Building a minibinder for a Pseudomonas S26 peptidase domain, one variant at a time

At the heart of this site is a phenylalanine on a target strand, with other phenylalanines close by to form a greasy, aromatic patch. It belongs to a peptidase S26 domain-containing protein from Pseudomonas; the S26 family includes the signal peptidases, which trim signal peptides from exported proteins. Every structure and every change in binding described here is predicted, not measured.

Target sequence, which may be one domain of the protein: MRRFDRIVNKKESWGRFTVKMALTTALIVGSGAMFFSRFTFAYDPQQVISIKGYSFYLIDRGDKSMEKGKLYAFHPKVIPGIYTPEHRLVKYLRGVPSDQVEINLKEQVKVNGEIVAVGLVHADKLGRSRSSFIGKGTLGPNAYWFMGDAPLSFDSRYWGTVTKEQIIGRSYPLF
Starting binder sequence: GLAKLLADMYDIVVTEFKKYAEEQKKNPSPAAKTPGGIPVAPELQLKIFFKLLDKVWEFLLEEHEKQNKEHN

Predicted complex (target, then binder):
Amino acid sequence: MRRFDRIVNKKESWGRFTVKMALTTALIVGSGAMFFSRFTFAYDPQQVISIKGYSFYLIDRGDKSMEKGKLYAFHPKVIPGIYTPEHRLVKYLRGVPSDQVEINLKEQVKVNGEIVAVGLVHADKLGRSRSSFIGKGTLGPNAYWFMGDAPLSFDSRYWGTVTKEQIIGRSYPLF
Amino acid sequence: GLAKLLADMYDIVVTEFKKYAEEQKKNPSPAAKTPGGIPVAPELQLKIFFKLLDKVWEFLLEEHEKQNKEHN
């Protein structure tokens, strides 16, 4: 037997093992607290599909950069019977202040002339005519336009804009 | 080894997310029935955290026992 192996292989006392376990626990708890101070997980059960193929998201509460084409989590405005202040949505940011938004007779949702969605499938389920959503406007200074990428997404085409105060953070699809 | 520990921790995370999704299909929360609503799942985060902590503790115990047995 080599001398090095005997030195390395001394039995670990219960006192030393207990201290090692306590320090490891403190490190893990501290690291977890730091991580969850900024990040959180969210789950979309996909009963009304908003984002295709993803149910779990990581939300970075420290990133409210508001870059078009990115996913953000936000609290929707209260809509009696539909949304409460506790609700959270994850959708693509498709319009920012000064962008022009149009919904036309072909049911195309356009932002600055670019089609970002087609269809008003929830109009019938909401008891509203599809024509009641037709219109054109320019997004105000604190107005953001959010869209899902699925046909059944219930998004800004029906309930309008989101303000920056409603934003929870940048979101990343996981699986 | 350490590589195995990290792989096991990853598997725990994926497994717990999948279990949570299946339970939500059986017993949907009220928030899940609202168009586009995304329920908060703080209990999932805590469960994953403690399972990861338990796996690290298991690894340390195994290394402790292995160190003591290699010198019979």

That central residue is the target's Phe41, with Phe56 and Phe175 as its neighbors. In the starting design, Phe17 on the binder's first helix packs against all of them. The binder's second helix lies along a target helix, where Phe49, Leu53, Val56, Trp57 and Leu60 cover a stretch from Met21 to Val29. Its far end reaches the polar residues Asn9, Lys11 and Glu12. Between the two helices, a binder loop runs beside the target strands around Ala42, Tyr43 and Val90. Each variant below is built on the best design so far, and its mutations are kept only if it takes over that title.

1. The first variant makes one mutation, H71E, near the end of the binder's second helix. It is predicted to bind about as well as the starting design, which stays the best so far. His71 packs on the target's Asn9, while Glu71 makes no steady contact. The contact given up probably carries little weight.

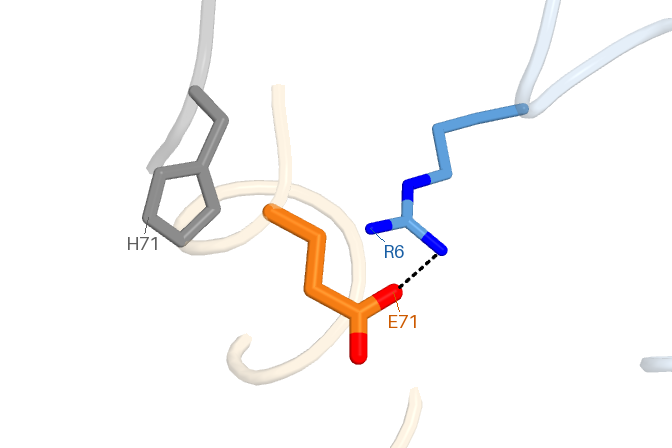
Close-up of H71E, with the old binder laid onto the new pose: the old side chain is gray, the new one orange and the target's Arg6 blue. Throughout, dashed lines are the polar contacts of just the one model drawn; the description keeps to bonds found in a majority of the models.

2. This variant combines T34F and G37V in the binder's loop with L60Q on its second helix. By the model, it is more likely to bind, and all three mutations are carried forward. Thr34 packs on the target's Ile82 and His87 and hydrogen-bonds to His87; Phe34 gives up that bond but packs on Val48, Ile82, Tyr83, His122 and Phe154. Gly37 makes only slight contact, whereas Val37 packs on residues including Ala42, Tyr43 and Val90 and pairs backbone to backbone with Arg88. Gln60 keeps Met21 and Thr24, adds Phe17 and hydrogen-bonds to Thr24. The added hydrophobic surface in the loop may help, but the mutations are not tested separately.

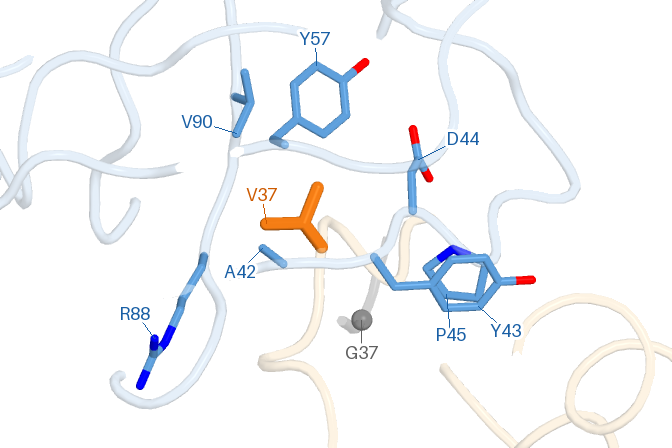
Close-up of G37V, with the old binder laid onto the new pose, beside the target's Ala42, Tyr43, Asp44, Pro45, Tyr57, Arg88 and Val90.

3. Next comes L53F, in the middle of the binder's second helix. The result is a predicted loss, so Leu53 stays. Both side chains pack on the target's Thr25 and Ile28, so the direct contacts look alike. Elsewhere, though, the binder's Trp57 loses its hydrogen bond to Thr25, and Gln67 and Asn68 lose theirs to the backbones of Lys10 and Glu12. Phenylalanine is bulkier than leucine, and fitting it in may disturb these neighbors.

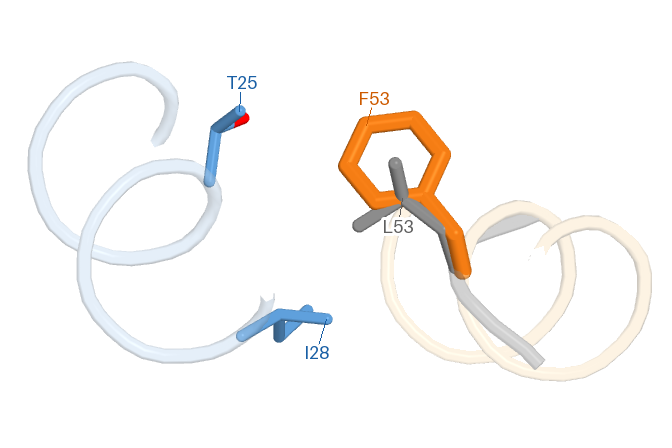
Close-up of L53F beside the target's Thr25 and Ile28.

4. V37I in the loop is joined by Q67H and H71Q near the end of the second helix. Predicted binding is essentially unchanged, and none of the three is kept. Ile37 holds the backbone pairing with the target's Arg88 and most of valine's packing, losing only Tyr57. His67 still hydrogen-bonds to the backbone of Lys10. Gln71 keeps Lys11 but drops Asn9 and Lys10. Isoleucine and valine are both branched and hydrophobic, which may be why the loop hardly changes.

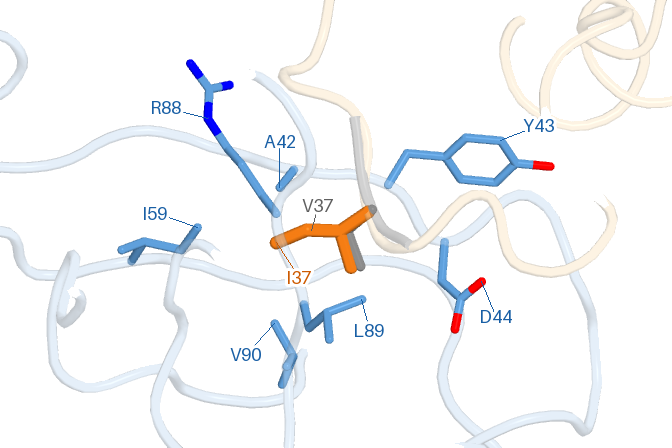
Close-up of V37I beside the target's Ala42, Tyr43, Asp44, Ile59, Arg88, Leu89 and Val90.

5. This variant takes V14I on the first helix, F34Y in the loop and W57L on the second helix. It is expected to match the best design so far without improving on it, so that design stands. Ile14 gains packing on the target's Phe175. Tyr34 keeps Ile82 but loses the rest of phenylalanine's packing, while its backbone bonds to Gln46. Leu57 still packs on Met21 but cannot make tryptophan's hydrogen bond to Thr25. These gains and losses may roughly cancel.

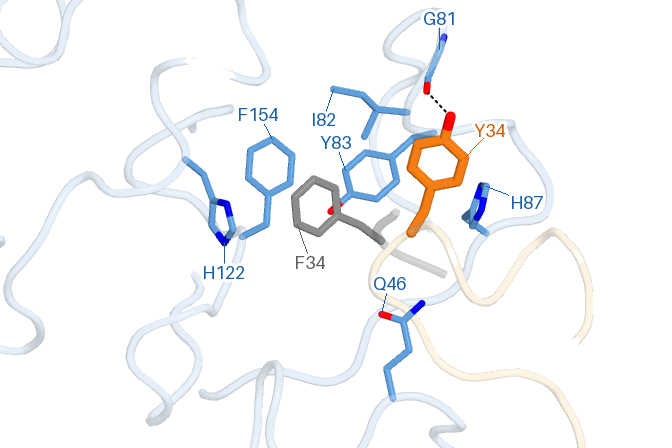
Close-up of F34Y beside the target's Gln46, Gly81, Ile82, Tyr83, His87, His122 and Phe154.

6. K33W and V40F, both in the loop, are combined with Q60H on the second helix. The model makes this variant less likely to bind, and it is set aside. Lys33 sits near the target's Lys125, a like charge; Trp33 removes that clash but finds no steady contact. Val40 pairs with the backbone of Phe41 and packs on Phe41, Ala42 and Phe56, while Phe40 loses the pairing and nearly all the packing. His60 keeps the bond to Thr24 but not the packing on Phe17. The losses at position 40 may contribute, though no single mutation can be blamed.

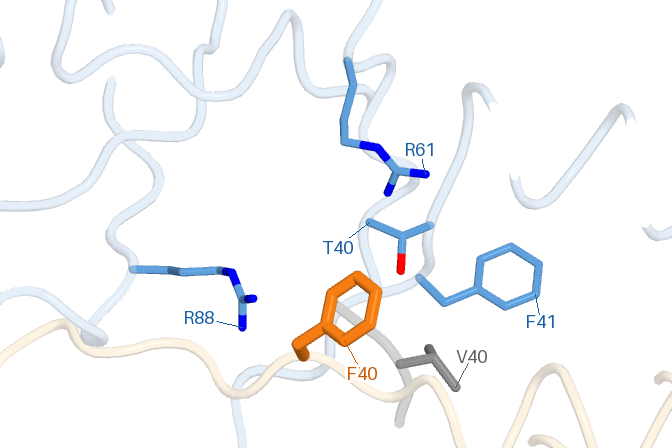
Close-up of V40F, with the old binder laid onto the new pose, beside the target's Thr40, Phe41, Arg61 and Arg88.

7. Here F34L in the loop is paired with L61M and H64F on the second helix. Affinity is predicted to hold level, and the best design so far keeps its place. Leu34 packs on the target's His87 instead of phenylalanine's wider set, and its backbone bonds to Gln46. Met61 retains Trp14 and Phe17. Phe64 loses histidine's hydrogen bond to Glu12 but still packs there, and adds Ser13. One flexible hydrophobic chain replacing another at position 61 probably costs little.

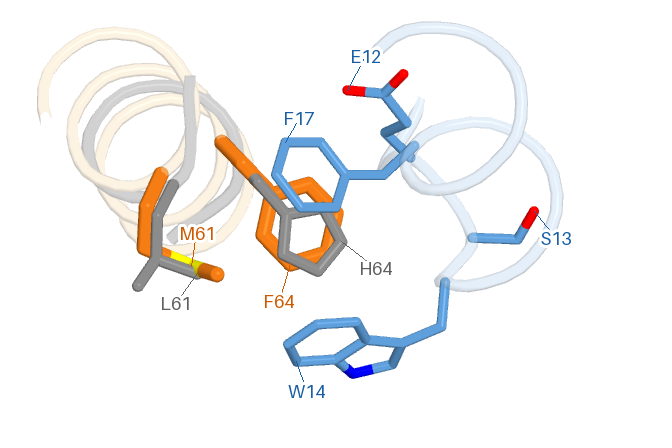
Close-up of H64F and L61M beside the target's Glu12, Ser13, Trp14 and Phe17.

8. V37S in the loop comes with Q67A and H71L on the second helix. This combination is expected to reduce affinity, and Val37, Gln67 and His71 all remain. Ser37 loses the backbone pairing with the target's Arg88 and valine's packing, touching only His87. Ala67 has no hydrogen bond to offer Lys10. Leu71 keeps its packing but not the bond to the backbone of Asn9. The whole binder also shifts on the target. Serine is small and polar, so it may suit this hydrophobic stretch poorly, but the three effects are not separated.

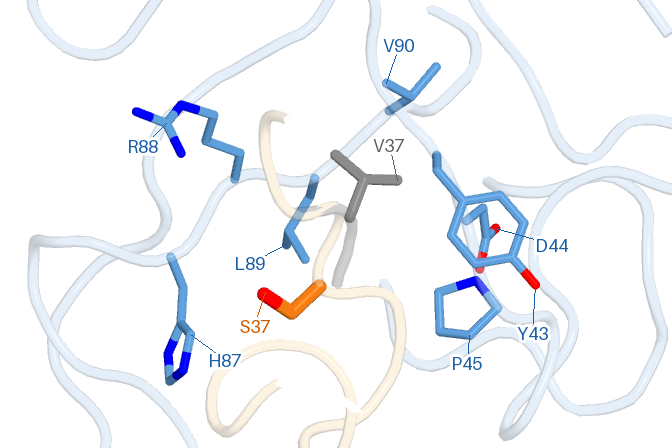
Close-up of V37S beside the target's Tyr43, Asp44, Pro45, His87, Arg88, Leu89 and Val90.

9. H71W returns to the end of the second helix, this time alone. No real change in binding is predicted, so His71 stays. Histidine packs on the target's Asn9, Lys10 and Lys11 and hydrogen-bonds to the backbone of Asn9. Tryptophan keeps only the packing on the lysines. A larger aromatic ring seems to bring no advantage here.

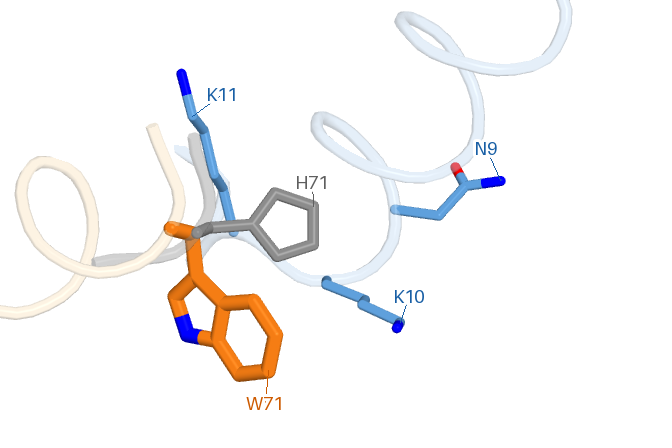
Close-up of H71W beside the target's Asn9, Lys10 and Lys11.

10. F49V shortens a side chain near the start of the second helix. By the model, binding stays about where it was, and Phe49 is retained. Phe49 packs on the target's Ile28 and Val29; Val49 reaches neither steadily. The binder's Phe34 also loses Val48, His122 and Phe154, while Gln45 gains Phe36 and Pro35 gains Tyr83. These contacts do not clearly explain why so little changes.

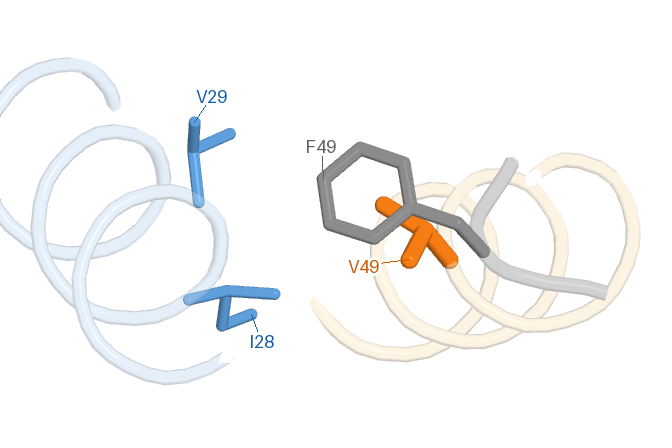
Close-up of F49V beside the target's Ile28 and Val29.

11. H71S places a small polar residue near the end of the second helix. The predicted effect is again negligible, and the histidine is kept. Ser71 preserves the hydrogen bond to the backbone of the target's Asn9 and the packing on Lys11, but loses the packing on Asn9 and Lys10. Those lost contacts probably matter little.

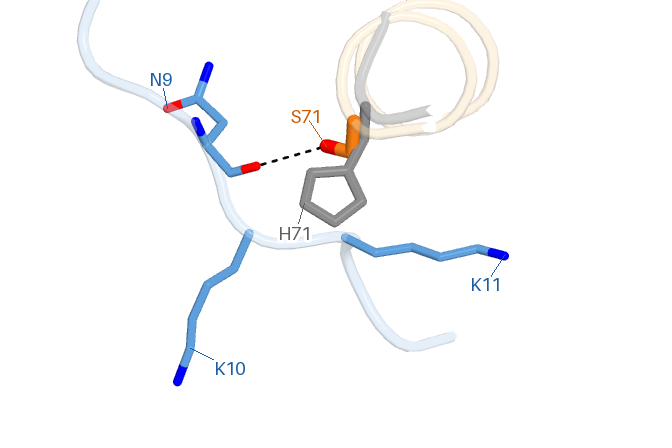
Close-up of H71S beside the target's Asn9, Lys10 and Lys11.

12. Y10H and Y20W both fall on the first helix. Together they give a predicted gain, and both are carried forward. Neither Tyr10 nor His10 steadily touches the target. Trp20 packs on the target's Tyr43 and Phe56, just as Tyr20 does, while the binder's Val14 and Lys18 newly pack on Phe175. Tryptophan's larger aromatic surface may suit this patch, but the two mutations are never tested apart.

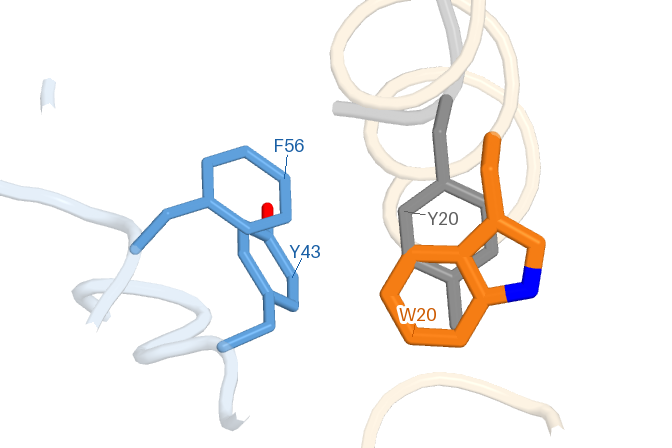
Close-up of Y20W beside the target's Tyr43 and Phe56.

13. F17I changes the first-helix residue that faces the aromatic patch. The variant is less likely to bind, by the model, and Phe17 stays. Ile17 still packs on the target's Phe56 and Phe175 but loses Phe41. Val14 and Lys18 also lose Phe175. Isoleucine has no aromatic ring and is smaller, so it probably covers the patch less well.

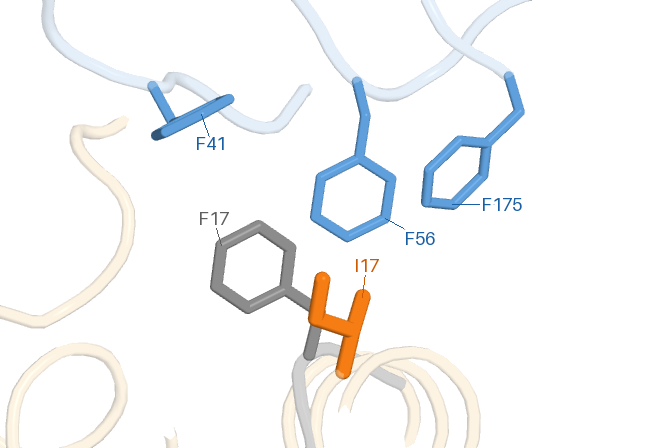
Close-up of F17I beside the target's Phe41, Phe56 and Phe175.

14. V40F is tried again in the loop, now with Q67D on the second helix. A predicted loss follows, and neither mutation is kept. This time Phe40 holds the backbone pairing with the target's Phe41 and even adds Tyr43 to valine's packing. Asp67, however, loses the hydrogen bond to the backbone of Lys10, and the binder's Trp20 loses Phe56. Asp67 has a shorter side chain than glutamine, which may explain its missing bond, but the share of each mutation is unknown.

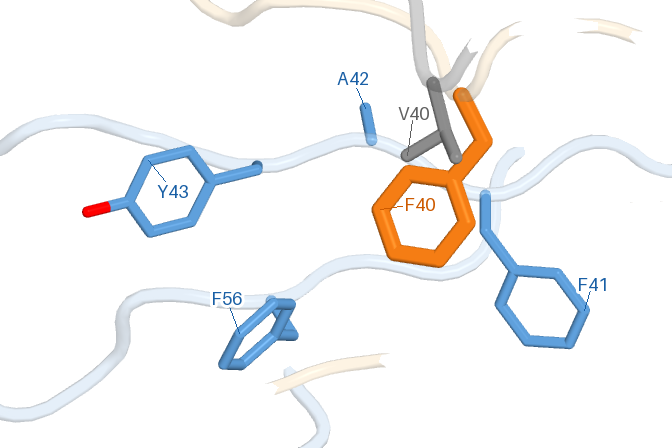
Close-up of V40F beside the target's Phe41, Ala42, Tyr43 and Phe56.

15. L44E puts a charged residue near the start of the second helix. It is expected to enhance affinity, and Glu44 is carried forward. Neither leucine nor glutamate steadily touches the target. Nearby, Gln45 gains packing on Phe36 and a hydrogen bond to Thr40, and Val37 gains Leu89; in exchange, Trp20 loses Phe56 and Gln24 loses Tyr43. Any benefit is therefore indirect, and the contacts do not settle its cause.

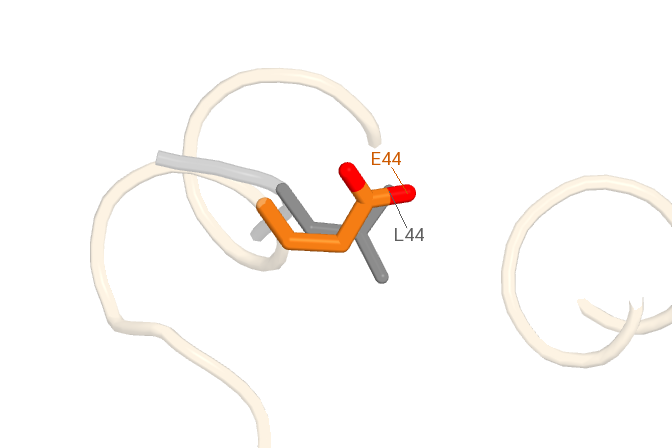
Close-up of L44E, where no target residue is close enough to be drawn.

16. F17V on the first helix is combined with Q67F on the second. The predicted loss is large, and both original residues stay. Val17 keeps the target's Phe56 and Phe175 but loses Phe41, while Val14 loses Phe175. Phe67 packs on Lys11 and Glu12 but gives up glutamine's hydrogen bond to the backbone of Lys10. Valine, like isoleucine, lacks the ring and bulk of phenylalanine, which may account for part of the drop.

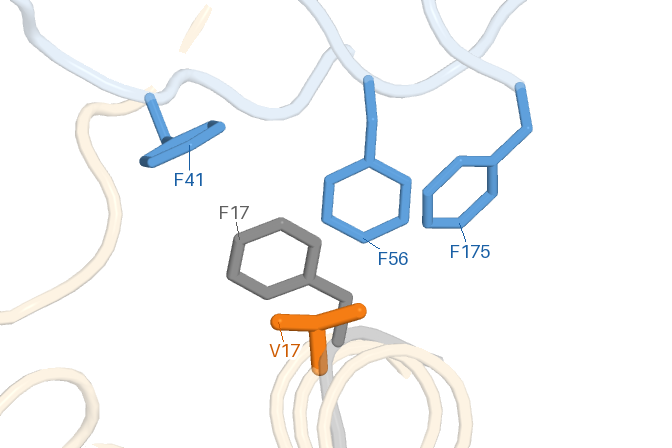
Close-up of F17V beside the target's Phe41, Phe56 and Phe175.

The best design overall is the one that gained L44E. It also carries T34F, G37V, L60Q, Y10H and Y20W, and its predicted gain over the starting design is large.

Final binder sequence: GLAKLLADMHDIVVTEFKKWAEEQKKNPSPAAKFPGVIPVAPEEQLKIFFKLLDKVWEFQLEEHEKQNKEHN

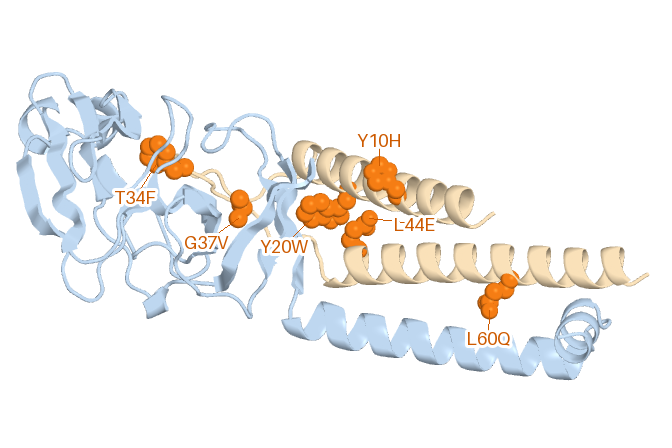
The whole final complex, with the target pale blue, the binder pale orange and the side chains that differ from the start shown as orange spheres.

What does this target want from a binder? The predictions favor a large aromatic residue at position 17, against Phe41, Phe56 and Phe175. Isoleucine there lowers predicted binding on its own, and valine does so in a pair. Tryptophan at 20 suits the neighboring Tyr43, though its gain arrived together with Y10H.

Along the strands, position 37 favors a branched hydrophobic residue: valine arrived with a gain, isoleucine held level, and serine appeared only in a weaker combination. Valine is the safer choice at 40, since both combinations with phenylalanine did worse. Position 34 accepts phenylalanine, and tyrosine or leucine in mixed variants cost nothing overall.

On the second helix, leucine at 53 is favored over phenylalanine. Glutamine at 60 can both pack and hydrogen-bond to Thr24, though its own contribution is untested. At 67, a side chain that can hydrogen-bond to the backbone of Lys10 looks prudent: glutamine and histidine fit, while alanine, aspartate and phenylalanine appeared only in losing combinations. Position 71 is forgiving, and position 49 tolerates valine. Finally, glutamate at 44 is a reminder that a residue with no steady target contact can still improve predicted binding.